Designing a minibinder against pantothenate synthetase

The target is pantothenate synthetase from Planctomycetota.

Target sequence: MQNVTTISEVRQILHEVRRSGKSIGCVPTMGALHEGHLSLIEVAVEQSDFVVVTIFVNPTQFAPHEDLSKYPRPLERDLKLCTEAGASLVFHPSAEEMYAKDSQISVTVGSLADCWEGASRPDHFDGVATVVTKLFNVVQPDLAFFGAKDYQQQSIIRAMCRDLDIPVKIVTCPTIREESGLALSSRNVYLSDQEREIAVHISQALLRARERYADAEWSLEQLRKTLRQELNETGGLELDYATIVDPTTLEEVLEKQNTMVALIAARVGTTRLIDNMELSLKS

Starting binder sequence: SEDEIYEYGLLMLYVYAEKNKEEYEEFANELEEAREKGDEPSLDILRRFRKKFPEEVDKFDDEMEIF

Co-folded model of the target and the binder:
């Protein structure tokens, strides 16, 4: 496995890869890899001839490659994990490599960024759209792989590729979960054992909504009401939102569709957790 | 896993240590001493940093949730 830090190096290597007729898969990450990231790399290796993992903290204040030159161990561990998972190339640029000091151009997202996570994080999804557009222009992948856990993020990246005619197929991979059903997240490190038991109620409420969705006795409004009620009745859990939306627009439509998505955000102790699950009339 | 928790915490410490601010100097010096000896930093440094700088921890967590 090779690893590089410059756009020029990535382009040189991938020019030869494309010239040989190989497909390119891309797994964008911010480093500190866990089982969830490794699962994306494994799916990318199954579906692509050449797999590029990007390691870049989008840096208004936190550029790990600049900050880590003295302390290489986190990058060394991430590189080892990428090798073991079957990645072909790691691109880990500095902030200065990715962004000119006087950068003039960015990508903005319309109303799709204003709901749910975007409602509490202004400008967050503009930053995501901008950095992912840049990474796709650098790597030029055929496929890119994202986890379903950050559902609004993957929806926005899909809309970006559609609306800007970016020829990248977005593959959304299933959320990796603990044995309990709790979705894997970097934030799980902050949960006490007691808080982990509370947090499992998030995935349990999603599972009940999925089971009920195909049943005609359950209207969409009843499903939303019950989802919110179950979570509000969970001691130690502070609900931010719970809803069922169109999987493309993220809007609370009036009638059940063949496929919808349930979205939850809640705080357990000081930790804010998100999760989601697709709901289908055809189980 | 314990390894995932430790590596995540180390990345956070290195990010803040490299900002070269007086308030992080204790932690930056401890990391430098470990590096010079070829030692791994202890879990105790992570716990002390999180207790002292909870807002820095929250900012780091927000940054890491992009992907």
């Amino acid at each position: 496995m090779q690893n590089v830090t410059t756009i020029s190096e990535v382009r040189q290597i991938l020019h030869e890869v494309r010239r040989s007729g190989k497909s390119i898969g891309c797994v964008p990450t911010m480093g500190a890899l866990h089982e969830g990231h490794l699962s994306l790399i494994e799916v990318a290796v199954e579906q692509s001839d050449f797999v590029v993992v990007t390691i870049f903290v989008n840096p208004t204040q936190f550029a790990p490659h600049e900050d880590l030159s003295k302390y290489p161990r986190p990058l060394e561990r991430d590189l080892k994990l990428c090798t073991e998972a079957g990645a072909s190339l790691v691109f880990h640029p500095s902030a200065e490599e990715m962004y000119a000091k006087d950068s003039q151009i960015s990508v903005t997202v319309g109303s799709l960024a204003d709901c749910w996570e975007g409602a509490s994080r202004p400008d967050h999804f503009d930053g995501v759209a901008t950095v992912v557009t840049k990474l796709f222009n650098v790597v030029q992948p055929d496929l890119a792989f994202f986890g379903a856990k950050d559902y609004q993020q993957q929806s926005i990246i899909r809309a970006m590729c559609r609306d800007l005619d970016i020829p990248v197929k977005i593959v959304t991979c299933p959320t990796i979960r603990e044995e309990s059903g709790l979705a894997l997240s970097s934030r799980n490190v902050y949960l006490s054992d007691q808080e982990r038991e509370i947090a499992v109620h998030i995935s349990q409420a999603l599972l009940r909504a999925r089971e009920r969705y195909a049943d005609a006795e359950w209207s969409l409004e009843q499903l939303r009401k019950t989802l919110r009620q179950e979570l509000n009745e969970t001691g130690g859990l502070e609900l931010d939102y719970a809803t069922i939306v169109d999987p493309t627009t993220l809007e609370e439509v009036l009638e059940k569709q063949n496929t919808m998505v349930a979205l939850i955000a809640a705080r357990v102790g000081t930790t804010r957790l998100i999760d989601n699950m697709e709901l289908s009339l055809k189980s | 896993s314990e390894d995932e928790i430790y590596e995540y915490g180390l990345l956070m410490l290195y990010v803040y240590a490299e900002k070269n601010k007086e308030e992080y100097e204790e932690f930056a010096n401890e990391l430098e001493e470990a590096r010079e000896k070829g030692d791994e930093p202890s879990l105790d440094i992570l716990r002390r940093f999180r207790k002292k700088f909870p807002e820095e921890v929250d900012k780091f967590d927000d940054e890491m949730e992009i992907f």

Every structure and binding effect here is a computer prediction, presumably a reasonable guess, and none has been measured.

Could the binder mutations p.Leu11Phe, p.Val15Tyr and p.Arg50Gln together boost binding? Yes, the model predicts a gain, and this mutant becomes the running best. In helix 1, Phe11 trades the target's Leu68 for Tyr71 and Arg73, while the larger Tyr15 keeps target Phe62 and reaches Glu66, Leu68 and Tyr71. In helix 3, Gln50 stays against target Tyr190 and adds hydrogen bonds to Thr270 and Thr271. Any of these could contribute.

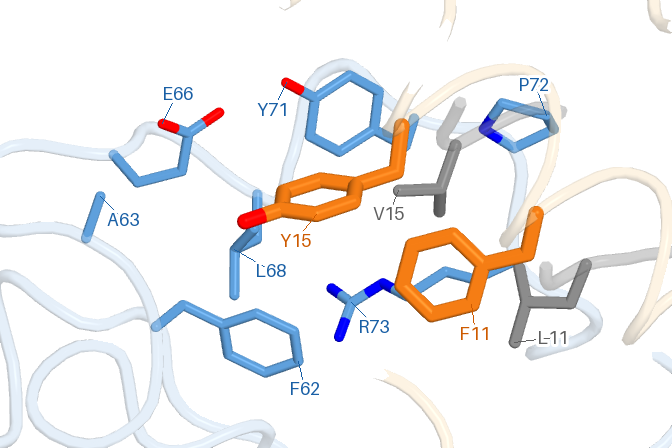
Mutations p.Val15Tyr and p.Leu11Phe near target Phe62, Leu68, Tyr71 and Arg73, with old side chains gray, new ones orange and target residues blue. These views use one predicted model apiece and draw its polar contacts as dashes; the text follows the consensus of the predictions, so the two can differ.

Does p.Glu63Ile hurt binding? No, it is predicted to help, and it is carried forward. Both side chains at this helix 4 position lie against the target's Gln61 and Phe62. A hydrophobic residue probably suits that aromatic neighbor better than a carboxylate, which is costly to shield from water.

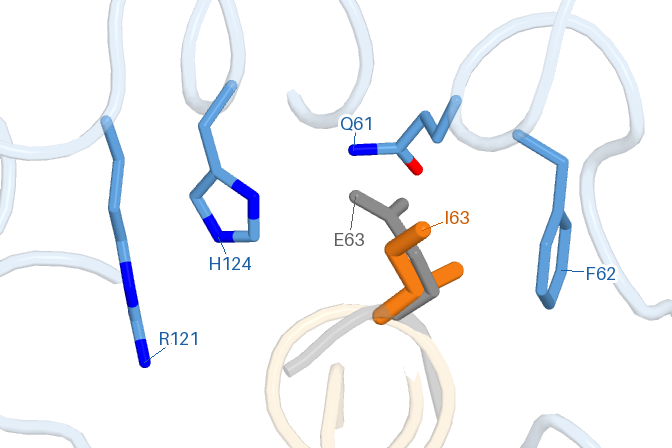
Mutation p.Glu63Ile beside target Gln61 and Phe62.

Does p.Met12Leu cost us anything? Yes, predicted binding falls, so the running best stands. Either residue in helix 1 only grazes target Tyr190. Nearby, binder Phe11 loses target Arg73, and binder Tyr15 loses Glu66 and Tyr71, suggesting an indirect effect on how the helix sits.

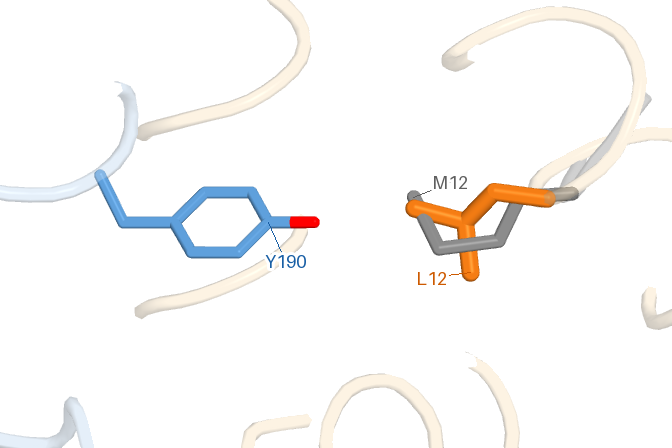
Mutation p.Met12Leu near target Tyr190.

How does p.Val57Ala with p.Phe67Tyr look for binding? Poor: computed binding deteriorates, and neither is kept. The shorter Ala57 in helix 4 all but lets go of target Tyr190. At the binder's tip, Tyr67 keeps target Pro28, Thr29, Met30 and Val132 and gains Val131, but loses Phe146 and a backbone hydrogen bond to Gln153. A hydroxyl may fit this largely nonpolar pocket badly, though either mutation could be responsible.

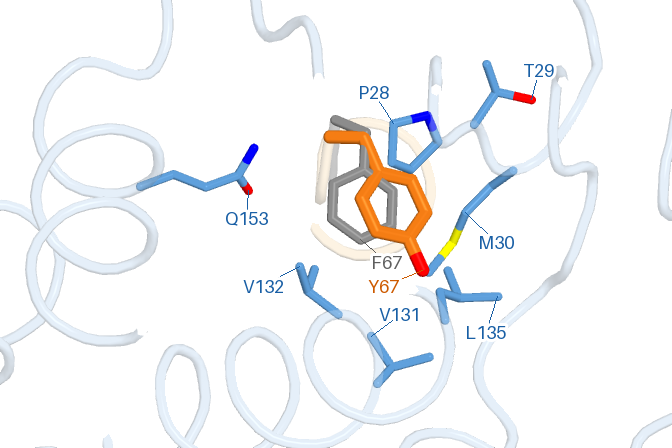
Mutation p.Phe67Tyr among target Pro28, Thr29, Met30, Val131 and Val132.

How do p.Asp3Glu, p.Tyr8Leu and p.Asp61Tyr change affinity? They probably raise it, giving a new running best. In helix 1, the longer Glu3 forms a salt bridge with target Arg77 where aspartate had no stable partner, and Leu8 settles against target Ala32, which tyrosine only brushed. In helix 4, Tyr61 retains the contact with target Arg187 and the hydrogen bond to Tyr190, while its ring adds packing against Ser186 and Tyr190. The credit cannot be divided.

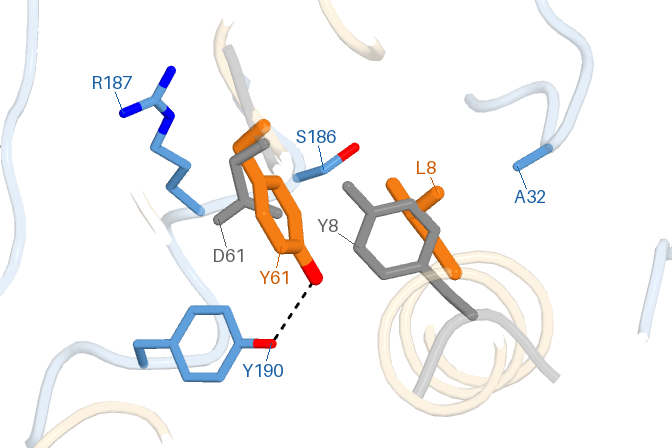
Mutations p.Asp61Tyr and p.Tyr8Leu with target Ala32, Ser186, Arg187 and Tyr190.

Would you keep or drop the mutant with p.Tyr24Gly and p.Asp39Leu? Keep it; modelled binding improves, and it becomes the running best. These positions, in helices 2 and 3, make no lasting target contact before or after. Binder Leu46 now meets target Tyr190, perhaps through a shift in the fold, but the contacts offer no clear explanation.

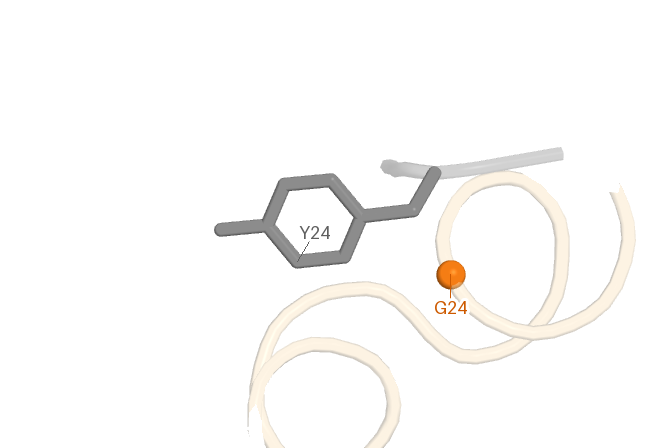
Mutation p.Tyr24Gly, with no target residue close enough to draw.

Could p.Met12Leu, p.Phe27Trp and p.Ile66Ser together strengthen binding? Yes, they likely do, and all are carried forward. Position 12 still only skims target Tyr190, and position 27 in helix 2 stays off the interface. Near the tip, Ser66 gives up isoleucine's packing on target Met30, His124 and Val128 but keeps the backbone hydrogen bond to Gln153. Binder Phe67 gains target Val128 and Val131, so a smaller neighbor may let it seat better. That is unproven, and since p.Met12Leu fared worse alone, it may be a passenger or depend on context.

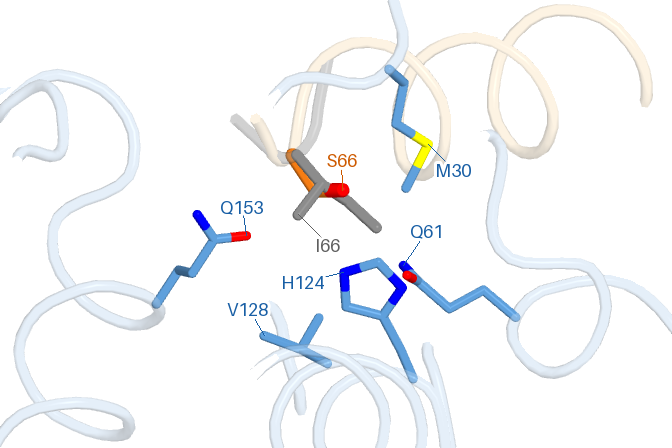
Mutation p.Ile66Ser near target Met30, His124, Val128 and Gln153.

Do p.Gln50Tyr, p.Tyr61Phe and p.Ser66Ala hurt binding? Yes, in the prediction they do, and they are discarded. Binder Tyr50 packs more widely and bonds to the backbone of target Arg272, but loses glutamine's hydrogen bonds to Thr270 and Thr271. Binder Phe61 packs as before but lacks the hydroxyl to bond with target Tyr190, while Ala66 preserves the backbone bond to Gln153. The lost polar contacts may outweigh the added packing.

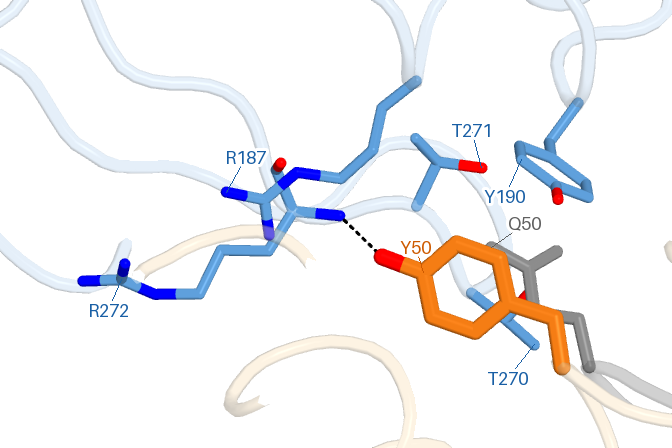
Mutation p.Gln50Tyr with target Arg187, Tyr190, Thr270, Thr271 and Arg272.

Does p.Glu30Leu carry a cost? Yes, binding is expected to weaken, so glutamate stays. Neither side chain at this helix 2 position holds on to the target. The salt bridge from binder Glu65 to target Lys149 disappears, though why is unclear.

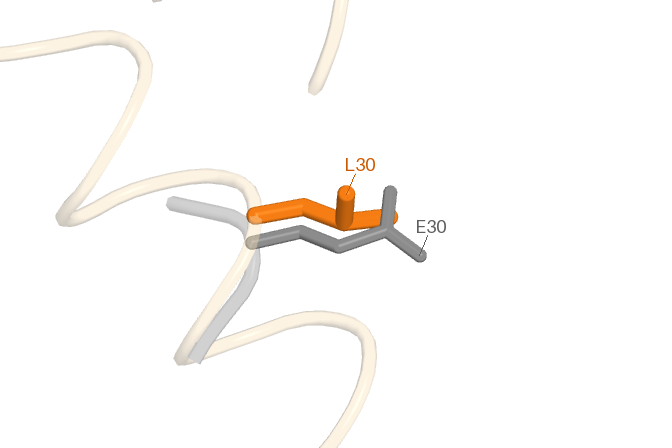
Mutation p.Glu30Leu, with no target residue in range.

How does the mutant with p.Leu8Phe, p.Tyr15Arg and p.Glu65Asp look? Unfavorable, with weaker predicted binding, and it is set aside. Binder Phe8 adds target Ser186 to its Ala32 contact. Binder Arg15 forms a salt bridge with target Glu66 but leaves Leu68. In helix 4, Asp65 still pairs with target Arg187 but loses Lys149 and hydrogen bonds to the backbone of Ser186 and Arg187. Aspartate may be too short here, though it is not tested alone.

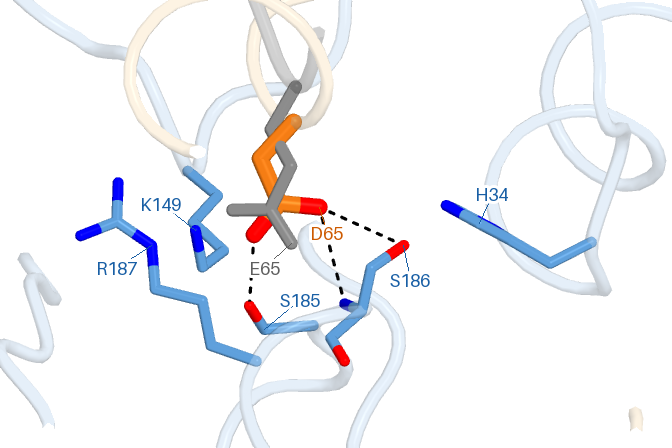
Mutation p.Glu65Asp among target Lys149, Ser185, Ser186 and Arg187.

How do p.Pro41Ser and p.Lys52Glu change affinity? They probably leave it about the same, and the running best is retained. Both helix 3 positions lack steady target partners before and after, which fits their apparent tolerance.

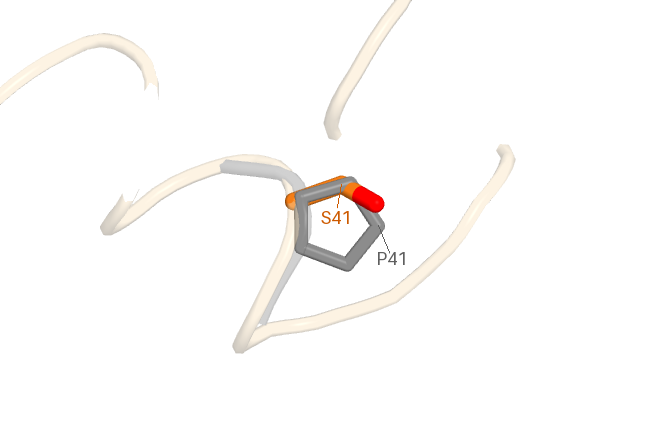
Mutation p.Pro41Ser, with no target residue nearby to draw.

Would you keep or drop p.Ile45Val with p.Lys52Glu? Either would do, since computed binding hardly shifts; the running best stays. Neither the trimmed side chain nor the reversed charge in helix 3 engages the target, and the interface is essentially undisturbed.

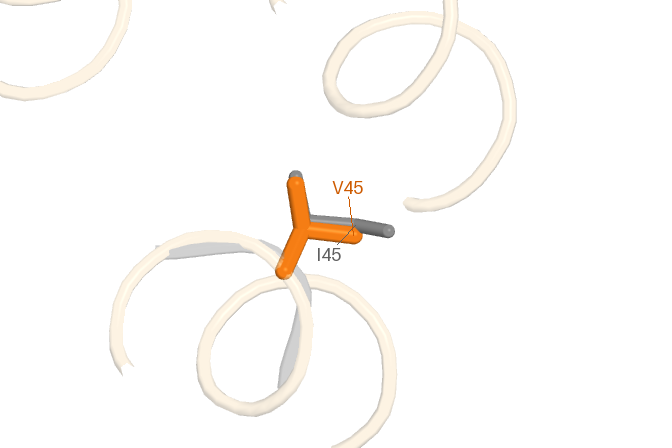
Mutation p.Ile45Val, with no target residue within reach.

Could p.Glu32Arg and p.Arg48Glu boost binding? No, they likely reduce it sharply, and both are rejected. These positions in helices 2 and 3 have no stable target contact in either version. Elsewhere, binder Glu65 loses target Lys149, and binder Arg47 loses its hydrogen bond to the backbone of target Leu191. The charge reversals might disturb the binder's own fold, but the contacts do not account for so large a drop.

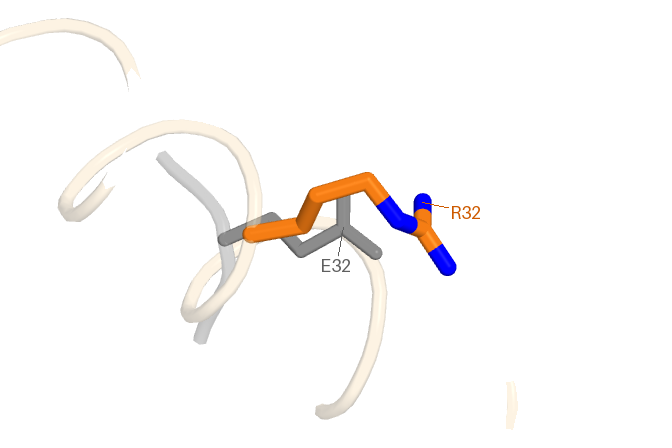
Mutation p.Glu32Arg, shown without target residues because none is close.

Does p.Ser42Ile hurt binding? No, predicted binding is essentially unchanged, and the mutation is not adopted. Neither residue in helix 3 engages the target. Binder Glu4 loses target Ala32 and Ser186, apparently with little net effect.

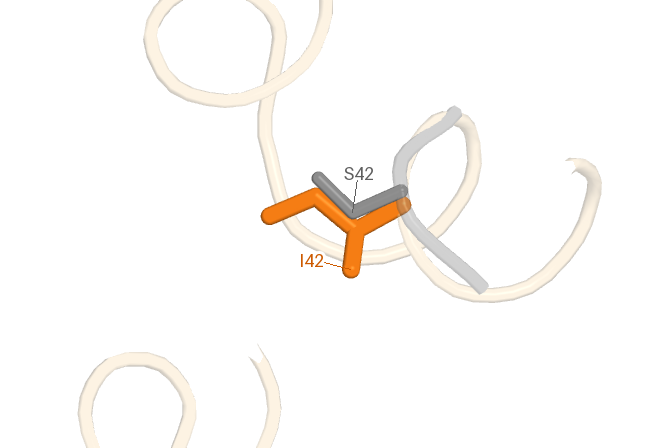
Mutation p.Ser42Ile, with no target residue near enough to show.

Do p.Glu4Trp, p.Arg47Val and p.Ile63Asn cost us anything? Yes, modelled binding declines, so none is kept. In helix 1, Trp4 gains target Arg77 but loses Ala32 and the hydrogen bond to Ser186. In helix 3, Val47 still touches target Tyr190 but cannot reproduce arginine's bonds to the backbone of Val189 and Leu191. Binder Asn63 gains hydrogen bonds to target Gln61 and His124 while leaving Met30. The new contacts seem not to repay the losses.

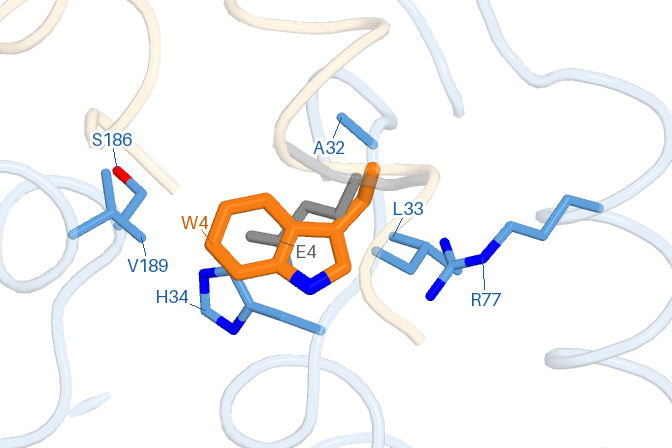
Mutation p.Glu4Trp near target Ala32, His34, Arg77 and Ser186.

How do p.Tyr61Asp, p.Ile63Leu and p.Ser66Ile look together? Very poor: predicted binding drops steeply, and the mutant is abandoned. Binder Asp61 keeps only target Arg187, losing Ser186 and Tyr190. Binder Leu63 keeps target Gln61 but loses Met30 and Phe62. Binder Ile66 adds packing on target His124, Val128 and Gln153, which evidently does not compensate. Helix 4 probably loses its grip at several points.

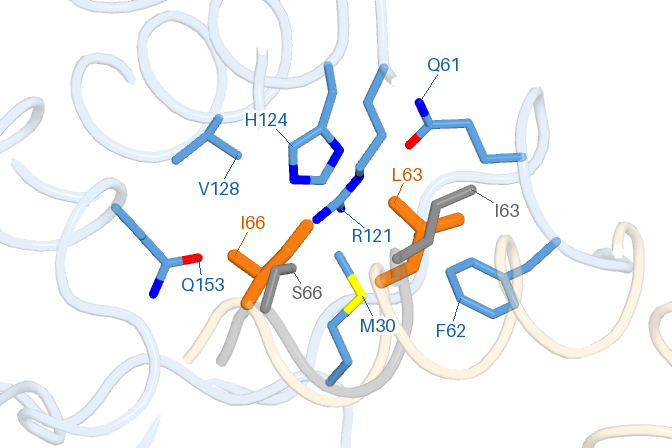
Mutations p.Ser66Ile and p.Ile63Leu with target Met30, Gln61, Phe62, His124, Val128 and Gln153.

How do p.Glu18His, p.Phe60Leu and p.Ile63Leu change affinity? They probably lower it, and the running best remains. In helix 1, His18 forfeits glutamate's salt bridge to target Lys70 and its hydrogen bond and packing with Tyr71. In helix 4, Leu60 loses a marginal contact with target Phe62, while Leu63 keeps isoleucine's partners. Losing Glu18 is a plausible cause, but it is not isolated.

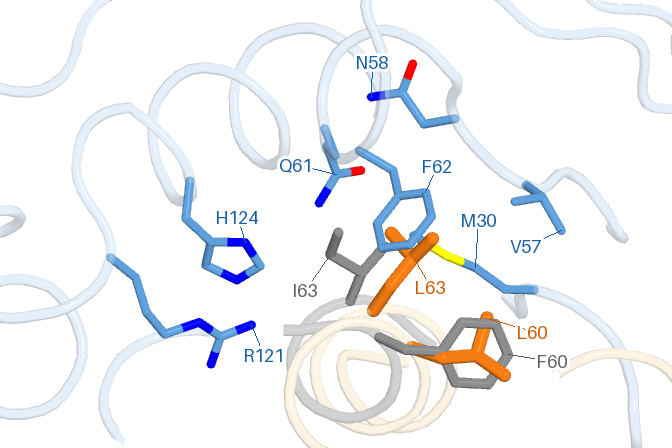
Mutations p.Ile63Leu and p.Phe60Leu near target Met30, Gln61 and Phe62.

The overall best is the mutant that introduced p.Met12Leu, p.Phe27Trp and p.Ile66Ser on top of the earlier gains. It is predicted to bind far better than the starting design, with a confidently modelled interface.

Final binder sequence: SEEEIYELGLFLLYYYAEKNKEEGEEWANELEEAREKGLEPSLDILRRFQKKFPEEVDKFYDIMESF

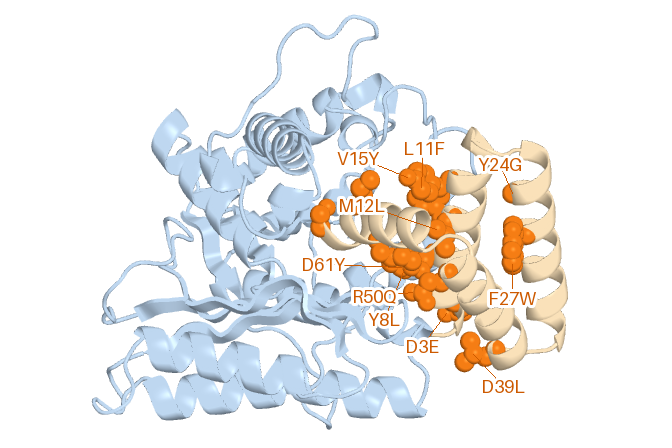
The final complex, with the target pale blue, the binder pale orange and side chains that differ from the start as orange spheres.

What does this target want from a binder? The predictions favor phenylalanine at binder position 67, in the pocket around target Pro28, Met30, Val132 and Phe146, with a small serine at 66 beside it. Along helix 4, they favor hydrophobic Ile63 against target Phe62, Tyr61 both packing and hydrogen bonding with target Tyr190, and acidic Asp62 and Glu65 facing target Arg121, Lys149 and Arg187. In helix 1, they favor aromatics at 11 and 15 against the target loop from Phe62 to Arg73, leucine at 8, and glutamates at 3, 4 and 18 for target Arg77, Ser186 and Lys70. In helix 3, Arg47 and Gln50 supply hydrogen bonds around target Val189 and Thr270.

Most of these preferences come from grouped mutations and are tentative; Ile63 alone is isolated as a gain. The predictions discourage trading hydrogen bonds for bulk, shortening Glu65, replacing Tyr61 and adding a hydroxyl at 67. They also warn against assuming that positions off the interface are free to change: mutations at 41, 42, 45 and 52 are tolerated, but leucine at 30 and the paired charge reversals at 32 and 48 are best avoided.